# Designing a nanobody against ribosomal protein bS6

The target is bS6, a protein of the small ribosomal subunit, from an Omnitrophica bacterium.

Target sequence: MKKYEAMFIVKPDMGKDELKKTEDSIGETITKNKGKVEKCEQWGRRRLAYPIKRYMDGEYYLYEFEIEPGSISSITSSYKLNENILRVLVIAREG

Starting nanobody sequence: QVQLVESGGGLVQAGGSLRLSCAASGNLRYVLGVGWYRQTPGSQRELVATILSDGNSFAGNTNYVDSVKGRFTISGDNAKNTVYLQMSSLKPEDTAVYYCNLAKLDLRGPPPLQYWGQGTQVTVSS

The site on the target spans strands carrying Glu5, Met7, Trp43, Tyr60 and Arg87, together with a loop running from Leu48 through Tyr50 to Ile52. The 126-residue binder meets it with all three binding loops, CDR1, CDR2 and CDR3. Numbering is sequential along each chain and follows no antibody scheme.

All structures and outcomes here are computed predictions, untested by experiment. Each variant is built from and compared with the best design so far, called the template.

## G35D

What does G35D do to the nanobody's binding?

It impairs predicted binding. In the template, Gly35 of CDR1 makes a backbone hydrogen bond to target Tyr50, whereas the variant cannot be placed reliably on the target. Aspartate may bring bulk and charge to a spot with little room for either.

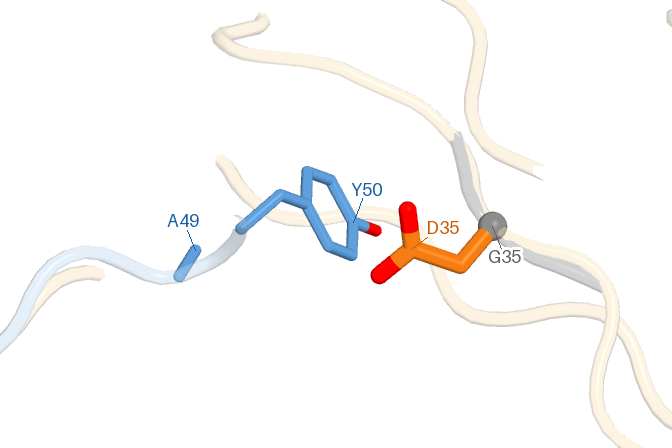
G35D is laid onto the template's pose near target Ala49 and Tyr50, with the old side chain gray, the new one orange and target residues blue. In every panel, a dashed line is a polar contact in that particular model; some don't hold up in repeat predictions, and the text doesn't count them.

## G35Y and D54P

With G35Y and D54P, does the binder become less sticky toward the target?

Yes, it is predicted to be less sticky, and its pose is uncertain. The mutations replace Gly35 and CDR2's Asp54, which only grazes target Leu89. A ring at position 35 could crowd target Tyr50, or proline could distort CDR2, but the two effects cannot be separated.

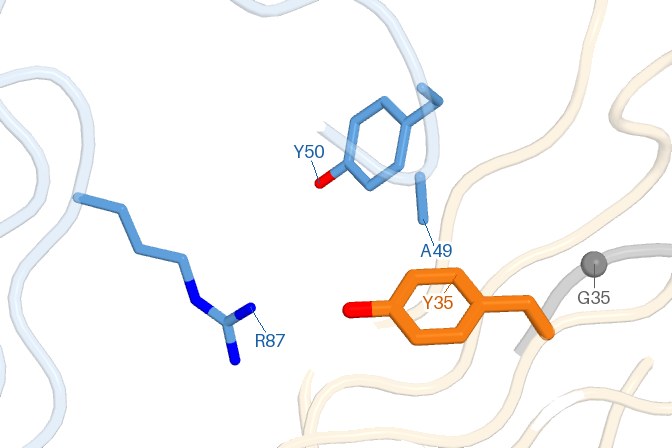
G35Y is shown with target Ala49, Tyr50 and Arg87.

## L52D

Would swapping in L52D be an upgrade for binding?

No, it is a predicted downgrade. Leu52 of CDR2 rests against target Tyr50, and with aspartate no dependable pose emerges. A short, charged side chain is probably a poor substitute for leucine's nonpolar surface beside an aromatic ring.

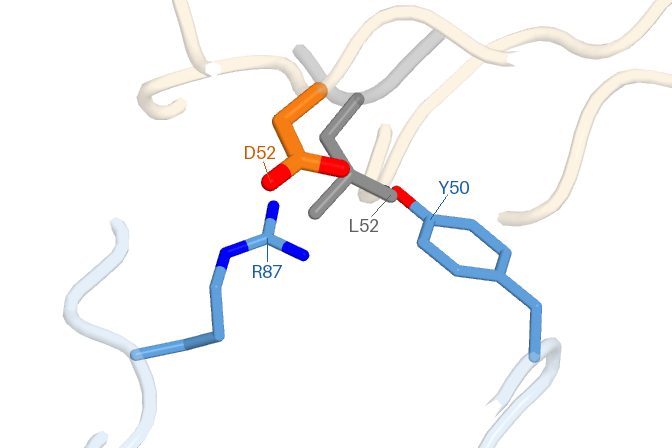
L52D is shown with target Tyr50 and Arg87.

## L52G

How does L52G affect binding?

It weakens computed binding and leaves the binder's placement unresolved. Glycine removes the side chain that meets target Tyr50 without adding a charge. Taken with L52D, this suggests that losing leucine's packing is costly in itself.

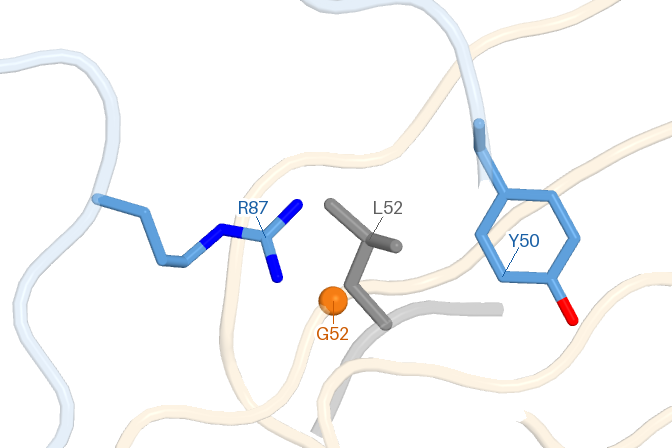
L52G appears beside target Tyr50 and Arg87.

## T50V and A103L

Do T50V and A103L make the binder less sticky?

Yes, it is expected to be less sticky. The binder's Thr50 in CDR2 and Ala103 in CDR3 both lie against target Tyr50, and the variant has no trustworthy pose. Valine removes a hydroxyl while leucine adds bulk, and either might upset the fit around that ring.

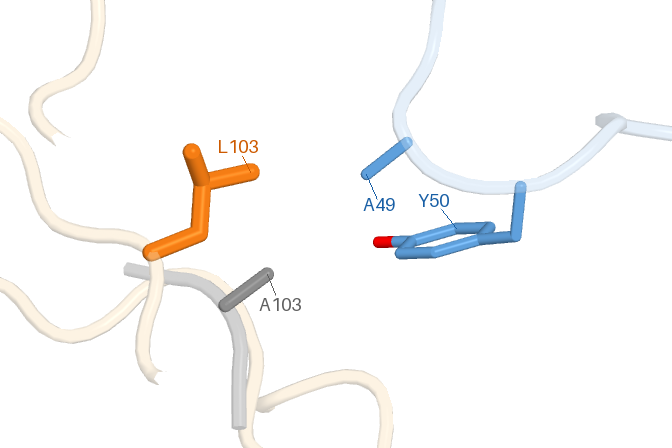
A103L is shown with target Ala49 and Tyr50.

## L107F

Suppose L107F is introduced: is that an upgrade?

No, the prediction is more of a wash. Leu107 of CDR3 skims target Glu5, Trp43 and Leu62, while phenylalanine settles against Met7, Trp43 and Leu62. This nonpolar patch seems to accept a ring, but the closer contact brings no clear benefit, and leucine stays.

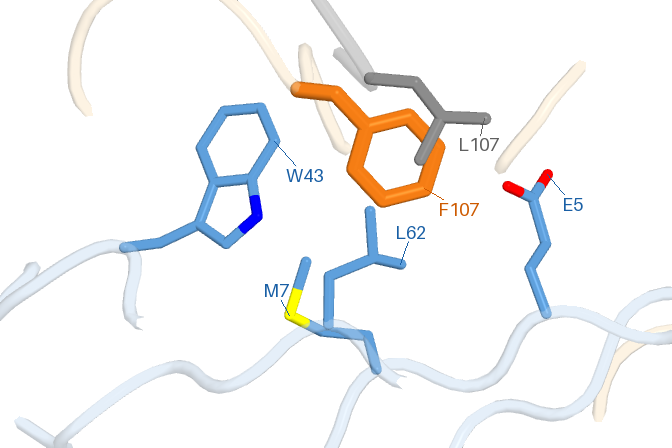
L107F is shown among target Glu5, Met7, Trp43 and Leu62.

## L105M and G109T

What do L105M and G109T do to binding?

They leave predicted binding about the same and are not kept. In CDR3, Met105 retains leucine's contacts with target Met7 and Trp43 and also reaches Tyr60. Position 109 trades a faint contact with target Trp43 for one with Arg46. Methionine, flexible and nonpolar, plausibly does much the same job as leucine.

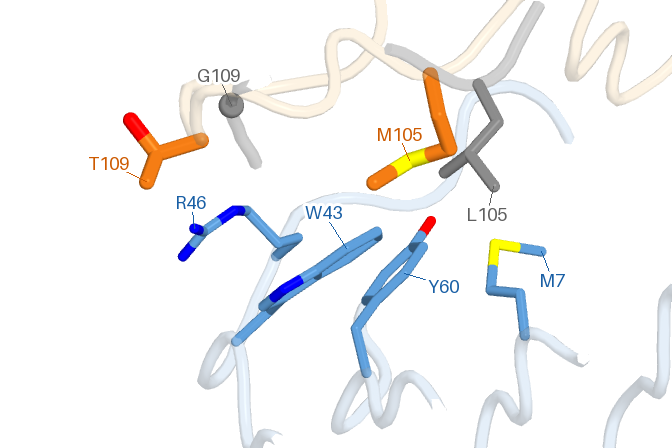
L105M and G109T are shown with target Met7, Trp43, Arg46 and Tyr60.

## V34F

Is the V34F variant less sticky toward the target?

No, it is modelled as about equally sticky, so valine stays. Either residue at this CDR1 position only brushes target Tyr50, which suggests that the added bulk lies mostly outside the interface.

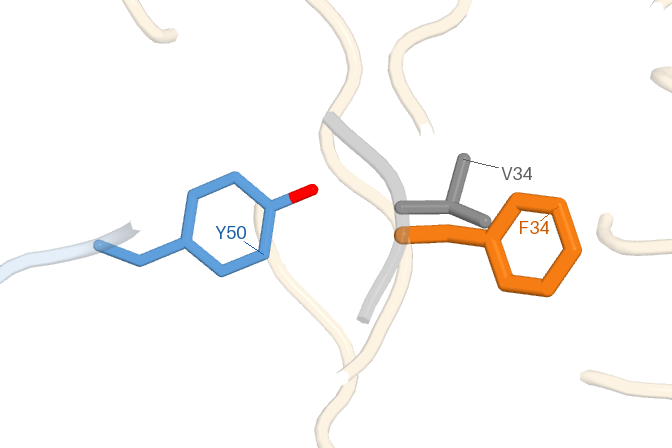
V34F appears beside target Tyr50.

## G35L and T50K

Would G35L with T50K be an upgrade?

No, the pair is a computed downgrade. The binder's Gly35 and Thr50 both engage target Tyr50, and the variant finds no convincing pose. Lysine may contribute, but acidic, aromatic and aliphatic replacements for Gly35 have now all appeared in poorer variants, consistent with a shortage of space.

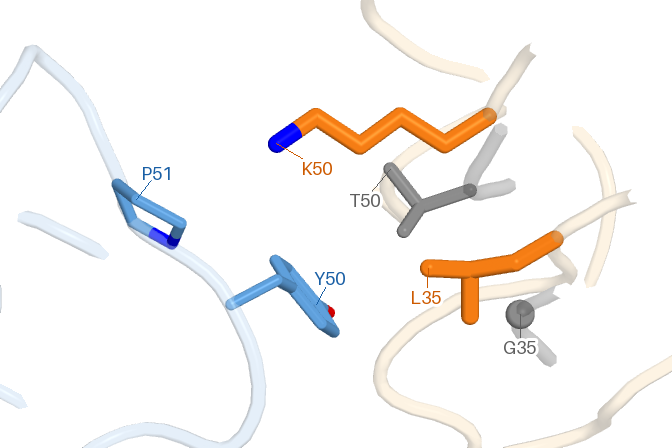
T50K and G35L are shown with target Tyr50 and Pro51.

## S57N and P111S

What effect do S57N and P111S have on binding?

They enhance predicted binding, and this variant becomes the template. Position 57 in CDR2 has no lasting target contact before or after. In CDR3, Ser111 lightly meets target Arg47, where proline had no steady partner.

Other contacts shift: binder Asp106 gains a backbone hydrogen bond to target Arg46, binder Leu105 reaches Tyr60, and binder Leu32 reaches Ala49, while binder Pro110 eases away from Arg46. Removing a proline may let CDR3 settle differently, though neither mutation is tested alone.

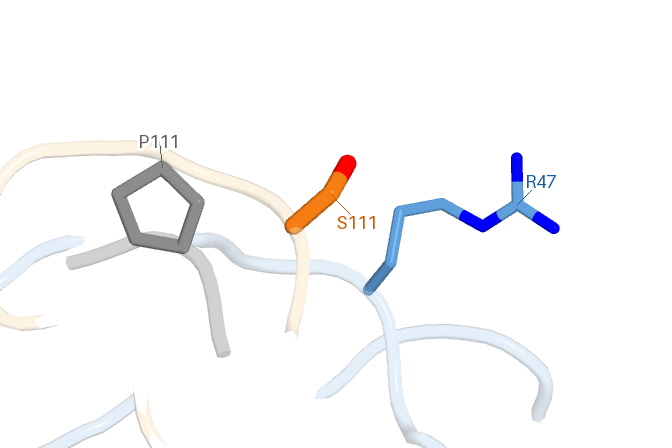
P111S appears beside target Arg47.

## Y30H and L102W

With Y30H and L102W, does the binder lose stickiness?

No, predicted stickiness is about equal, and neither is kept. In the template, Tyr30 of CDR1 hydrogen bonds to target Glu5 and leans on Ile91. Histidine retains only the Ile91 contact, so that bond may be dispensable. Position 102 in CDR3 stays at the fringe of target Tyr50 despite its larger side chain.

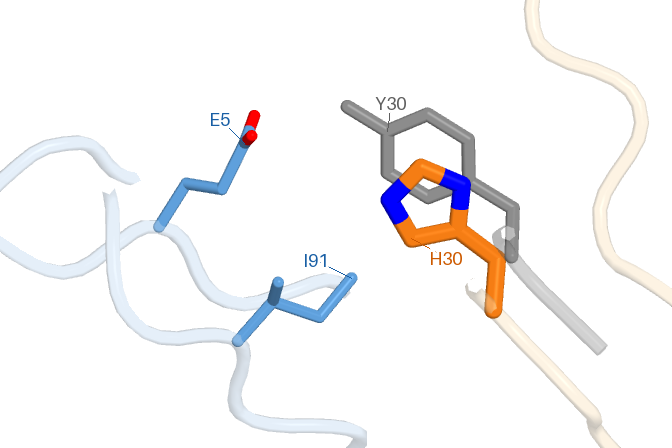
Y30H is shown with target Glu5 and Ile91.

## L32W

Suppose L32W is swapped in: would binding benefit?

Yes, it is a predicted upgrade and joins the template. Leu32 of CDR1 contacts target Ala49 and makes a backbone hydrogen bond to Arg87. Tryptophan keeps both and also presses against target Ile9, Leu48, Tyr50 and Arg87, while binder Leu52 gains contact with target Ile52. The broad indole ring probably bridges the target's loop and strands better than leucine can.

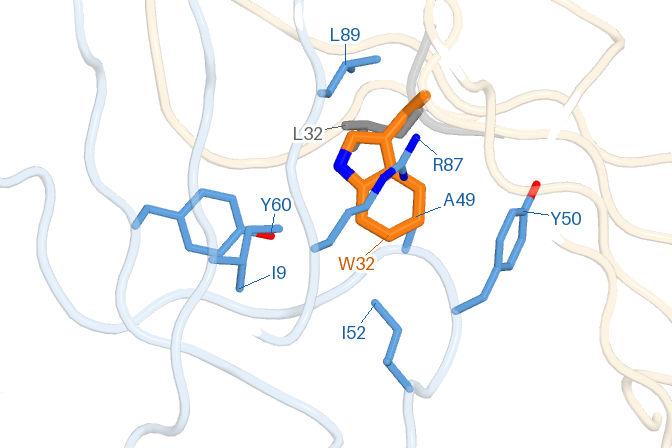
L32W is shown among target Ile9, Ala49, Tyr50, Ile52, Tyr60, Arg87 and Leu89.

## P110K and Q114H

What do P110K and Q114H do to binding?

They greatly enhance predicted binding, and both CDR3 mutations are carried forward. Where Pro110 only grazes target Arg46, lysine forms a salt bridge with Glu41, lies against Trp43 and makes a backbone hydrogen bond to Arg46. His114 turns glutamine's faint contact with target Ala49 into close packing, and binder Trp32 and Pro112 both gain contact with target Tyr60.

Lysine seems well suited here, offering a hydrocarbon stem to the aromatic ring and a positive tip to the acid. Still, the gain belongs to the pair, since neither mutation is isolated.

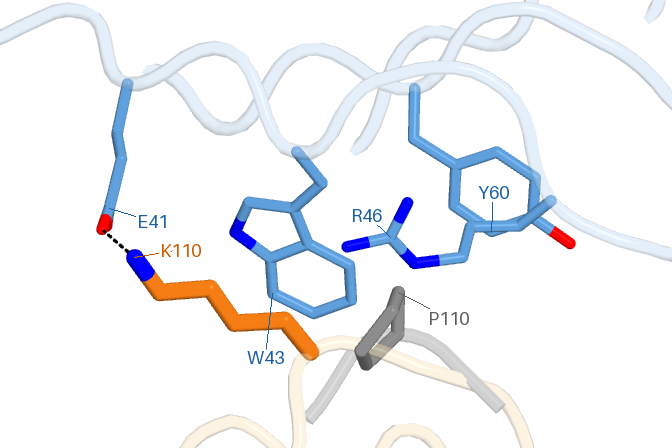
P110K is shown with target Glu41, Trp43, Arg46 and Tyr60.

## G33K and L102I

Does the binder become less sticky with G33K and L102I?

Yes, it is predicted to be far less sticky, with no reliable pose. In the template, Gly33 of CDR1 makes a backbone hydrogen bond to target Tyr50, which binder Leu102 hardly meets. Lysine at such close quarters is the likelier cause, although this pair alone cannot establish that.

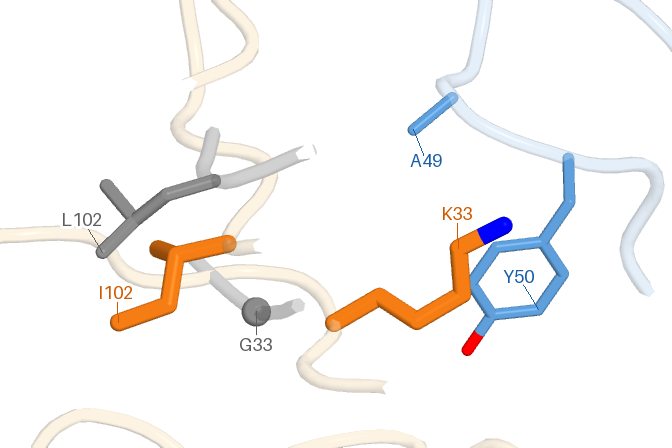
G33K and L102I are shown with target Ala49 and Tyr50.

## G33I

Would G33I on its own be an upgrade?

No, it is a large predicted downgrade. Replacing the glycine that bonds to target Tyr50 is enough to leave the pose unresolved, even with binder Leu102 intact. Both lysine and isoleucine may be too bulky here, or the loop may need a backbone shape that glycine adopts most easily.

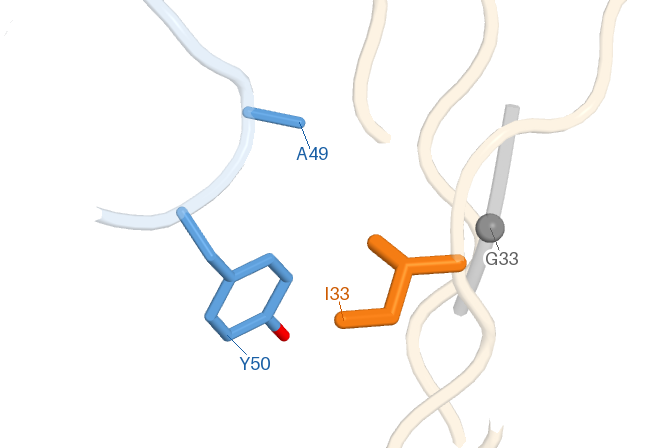
G33I appears beside target Ala49 and Tyr50.

## R29K and L105F

How do R29K and L105F affect binding?

They leave computed binding essentially unchanged, and the template stands. Arg29 of CDR1 forms a salt bridge with target Glu5, whereas lysine finds no steady partner. Phe105 keeps leucine's contacts with target Met7 and Trp43 and adds Ile9, Tyr60 and Leu89.

Binder Trp32 reaches target Ile52 and exchanges packing for a hydrogen bond at Tyr60, while binder Leu52 loses its packing with target Tyr50. These gains and losses may cancel, or each may matter little.

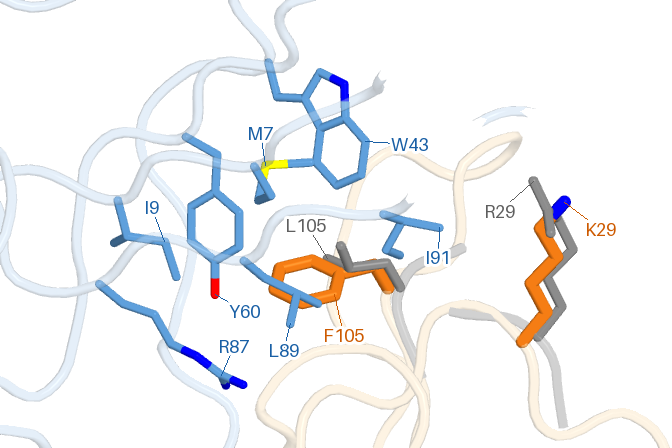
L105F and R29K are shown with target Met7, Ile9, Trp43, Tyr60, Arg87, Leu89 and Ile91.

## G55V and A103S

With G55V and A103S, is the binder less sticky?

Yes, it is modelled as less sticky. Val55 in CDR2 skims target Leu89 and Val90, as glycine does, and also Ile72. Ser103 keeps alanine's contact with target Tyr50. Binder Trp32 gains target Leu89 but loses Leu48 and Tyr60, and binder Tyr30 no longer rests against target Glu5. A poorer CDR1 fit could be responsible, but the contacts do not reveal which mutation is at fault.

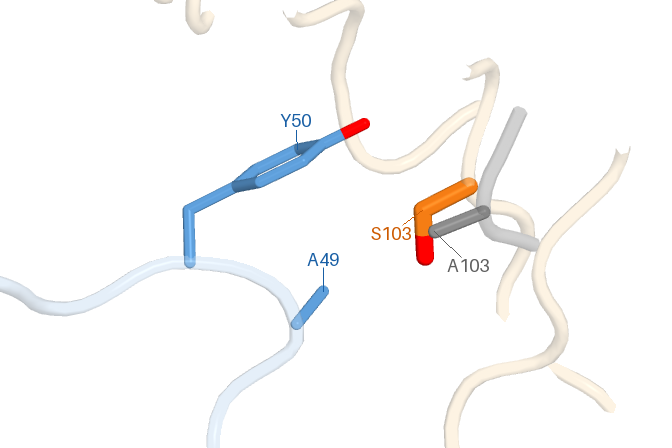
A103S is shown with target Ala49 and Tyr50.

## Y30R and V34M

Suppose Y30R and V34M are swapped in: is that an upgrade?

No, predicted binding is much the same, and neither is kept. Arg30 replaces tyrosine's hydrogen bond and packing at target Glu5 with a salt bridge, and still meets Ile91. Met34, like valine, only brushes target Tyr50.

Binder His114 gains a hydrogen bond to the backbone of target Ala49 and contact with Tyr50, while binder Gly35 and Asn101 lose their backbone hydrogen bonds to Tyr50. The exchange appears roughly even.

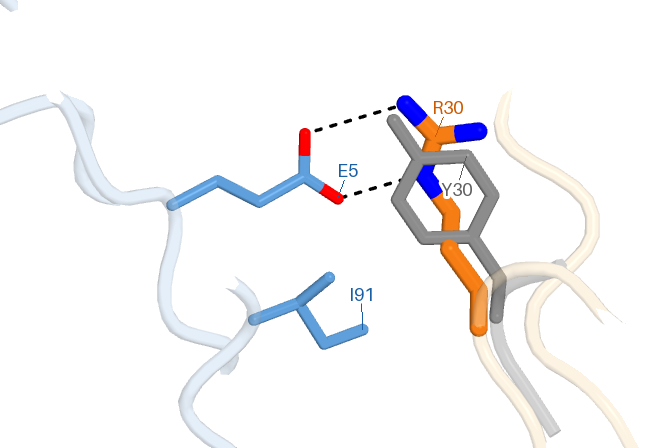
Y30R is shown with target Glu5 and Ile91.

## The final design

The best design carries L32W, S57N, P110K, P111S and Q114H. It is predicted to bind far better than the starting nanobody, and its interface is modelled with confidence.

Final sequence: QVQLVESGGGLVQAGGSLRLSCAASGNLRYVWGVGWYRQTPGSQRELVATILSDGNNFAGNTNYVDSVKGRFTISGDNAKNTVYLQMSSLKPEDTAVYYCNLAKLDLRGKSPLHYWGQGTQVTVSS

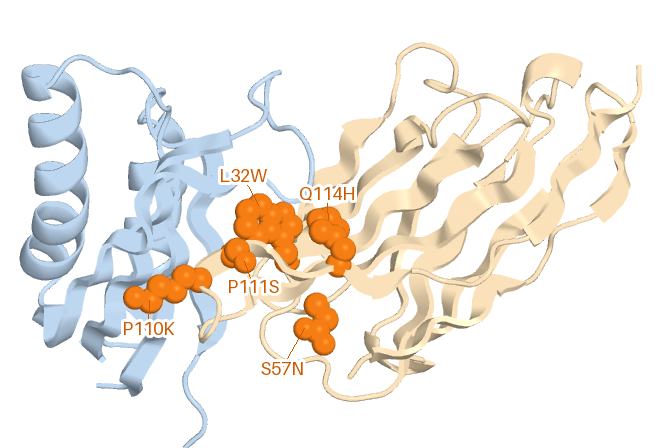
The whole final complex is shown with the target pale blue, the binder pale orange and the side chains that differ from the start as orange spheres.

## What this target wants from a binder

The predictions favor a close fit around target Tyr50. The binder's Gly33, Gly35 and Asn101 supply hydrogen bonds, while its Thr50, Leu52 and Ala103 surround that residue along with framework Tyr37 and Leu47. Glycine is favored at position 35 and especially at 33, and nonpolar leucine at 52.

Around this core, the predictions favor tryptophan at binder position 32, spanning the target's loop and strands, with backbone hydrogen bonds from Trp32 and Ser53 to target Arg87. They also favor the binder's Lys110 and His114 together, the long, positive lysine meeting target Glu41 and Trp43 and the histidine meeting Ala49. Asn57 and Ser111 help as a pair, perhaps indirectly. Nonpolar side chains at binder positions 105 and 107 cover the patch around target Trp43, where leucine appears sufficient.

The changes to avoid, by these predictions, are side chains at binder positions 33 and 35 and aspartate or glycine at 52. Positions 50 and 103 deserve caution, though their mutations appear only in pairs. Positions 30, 34 and 102 accept some substitutions without gain, and extra contacts alone do not guarantee better predicted binding.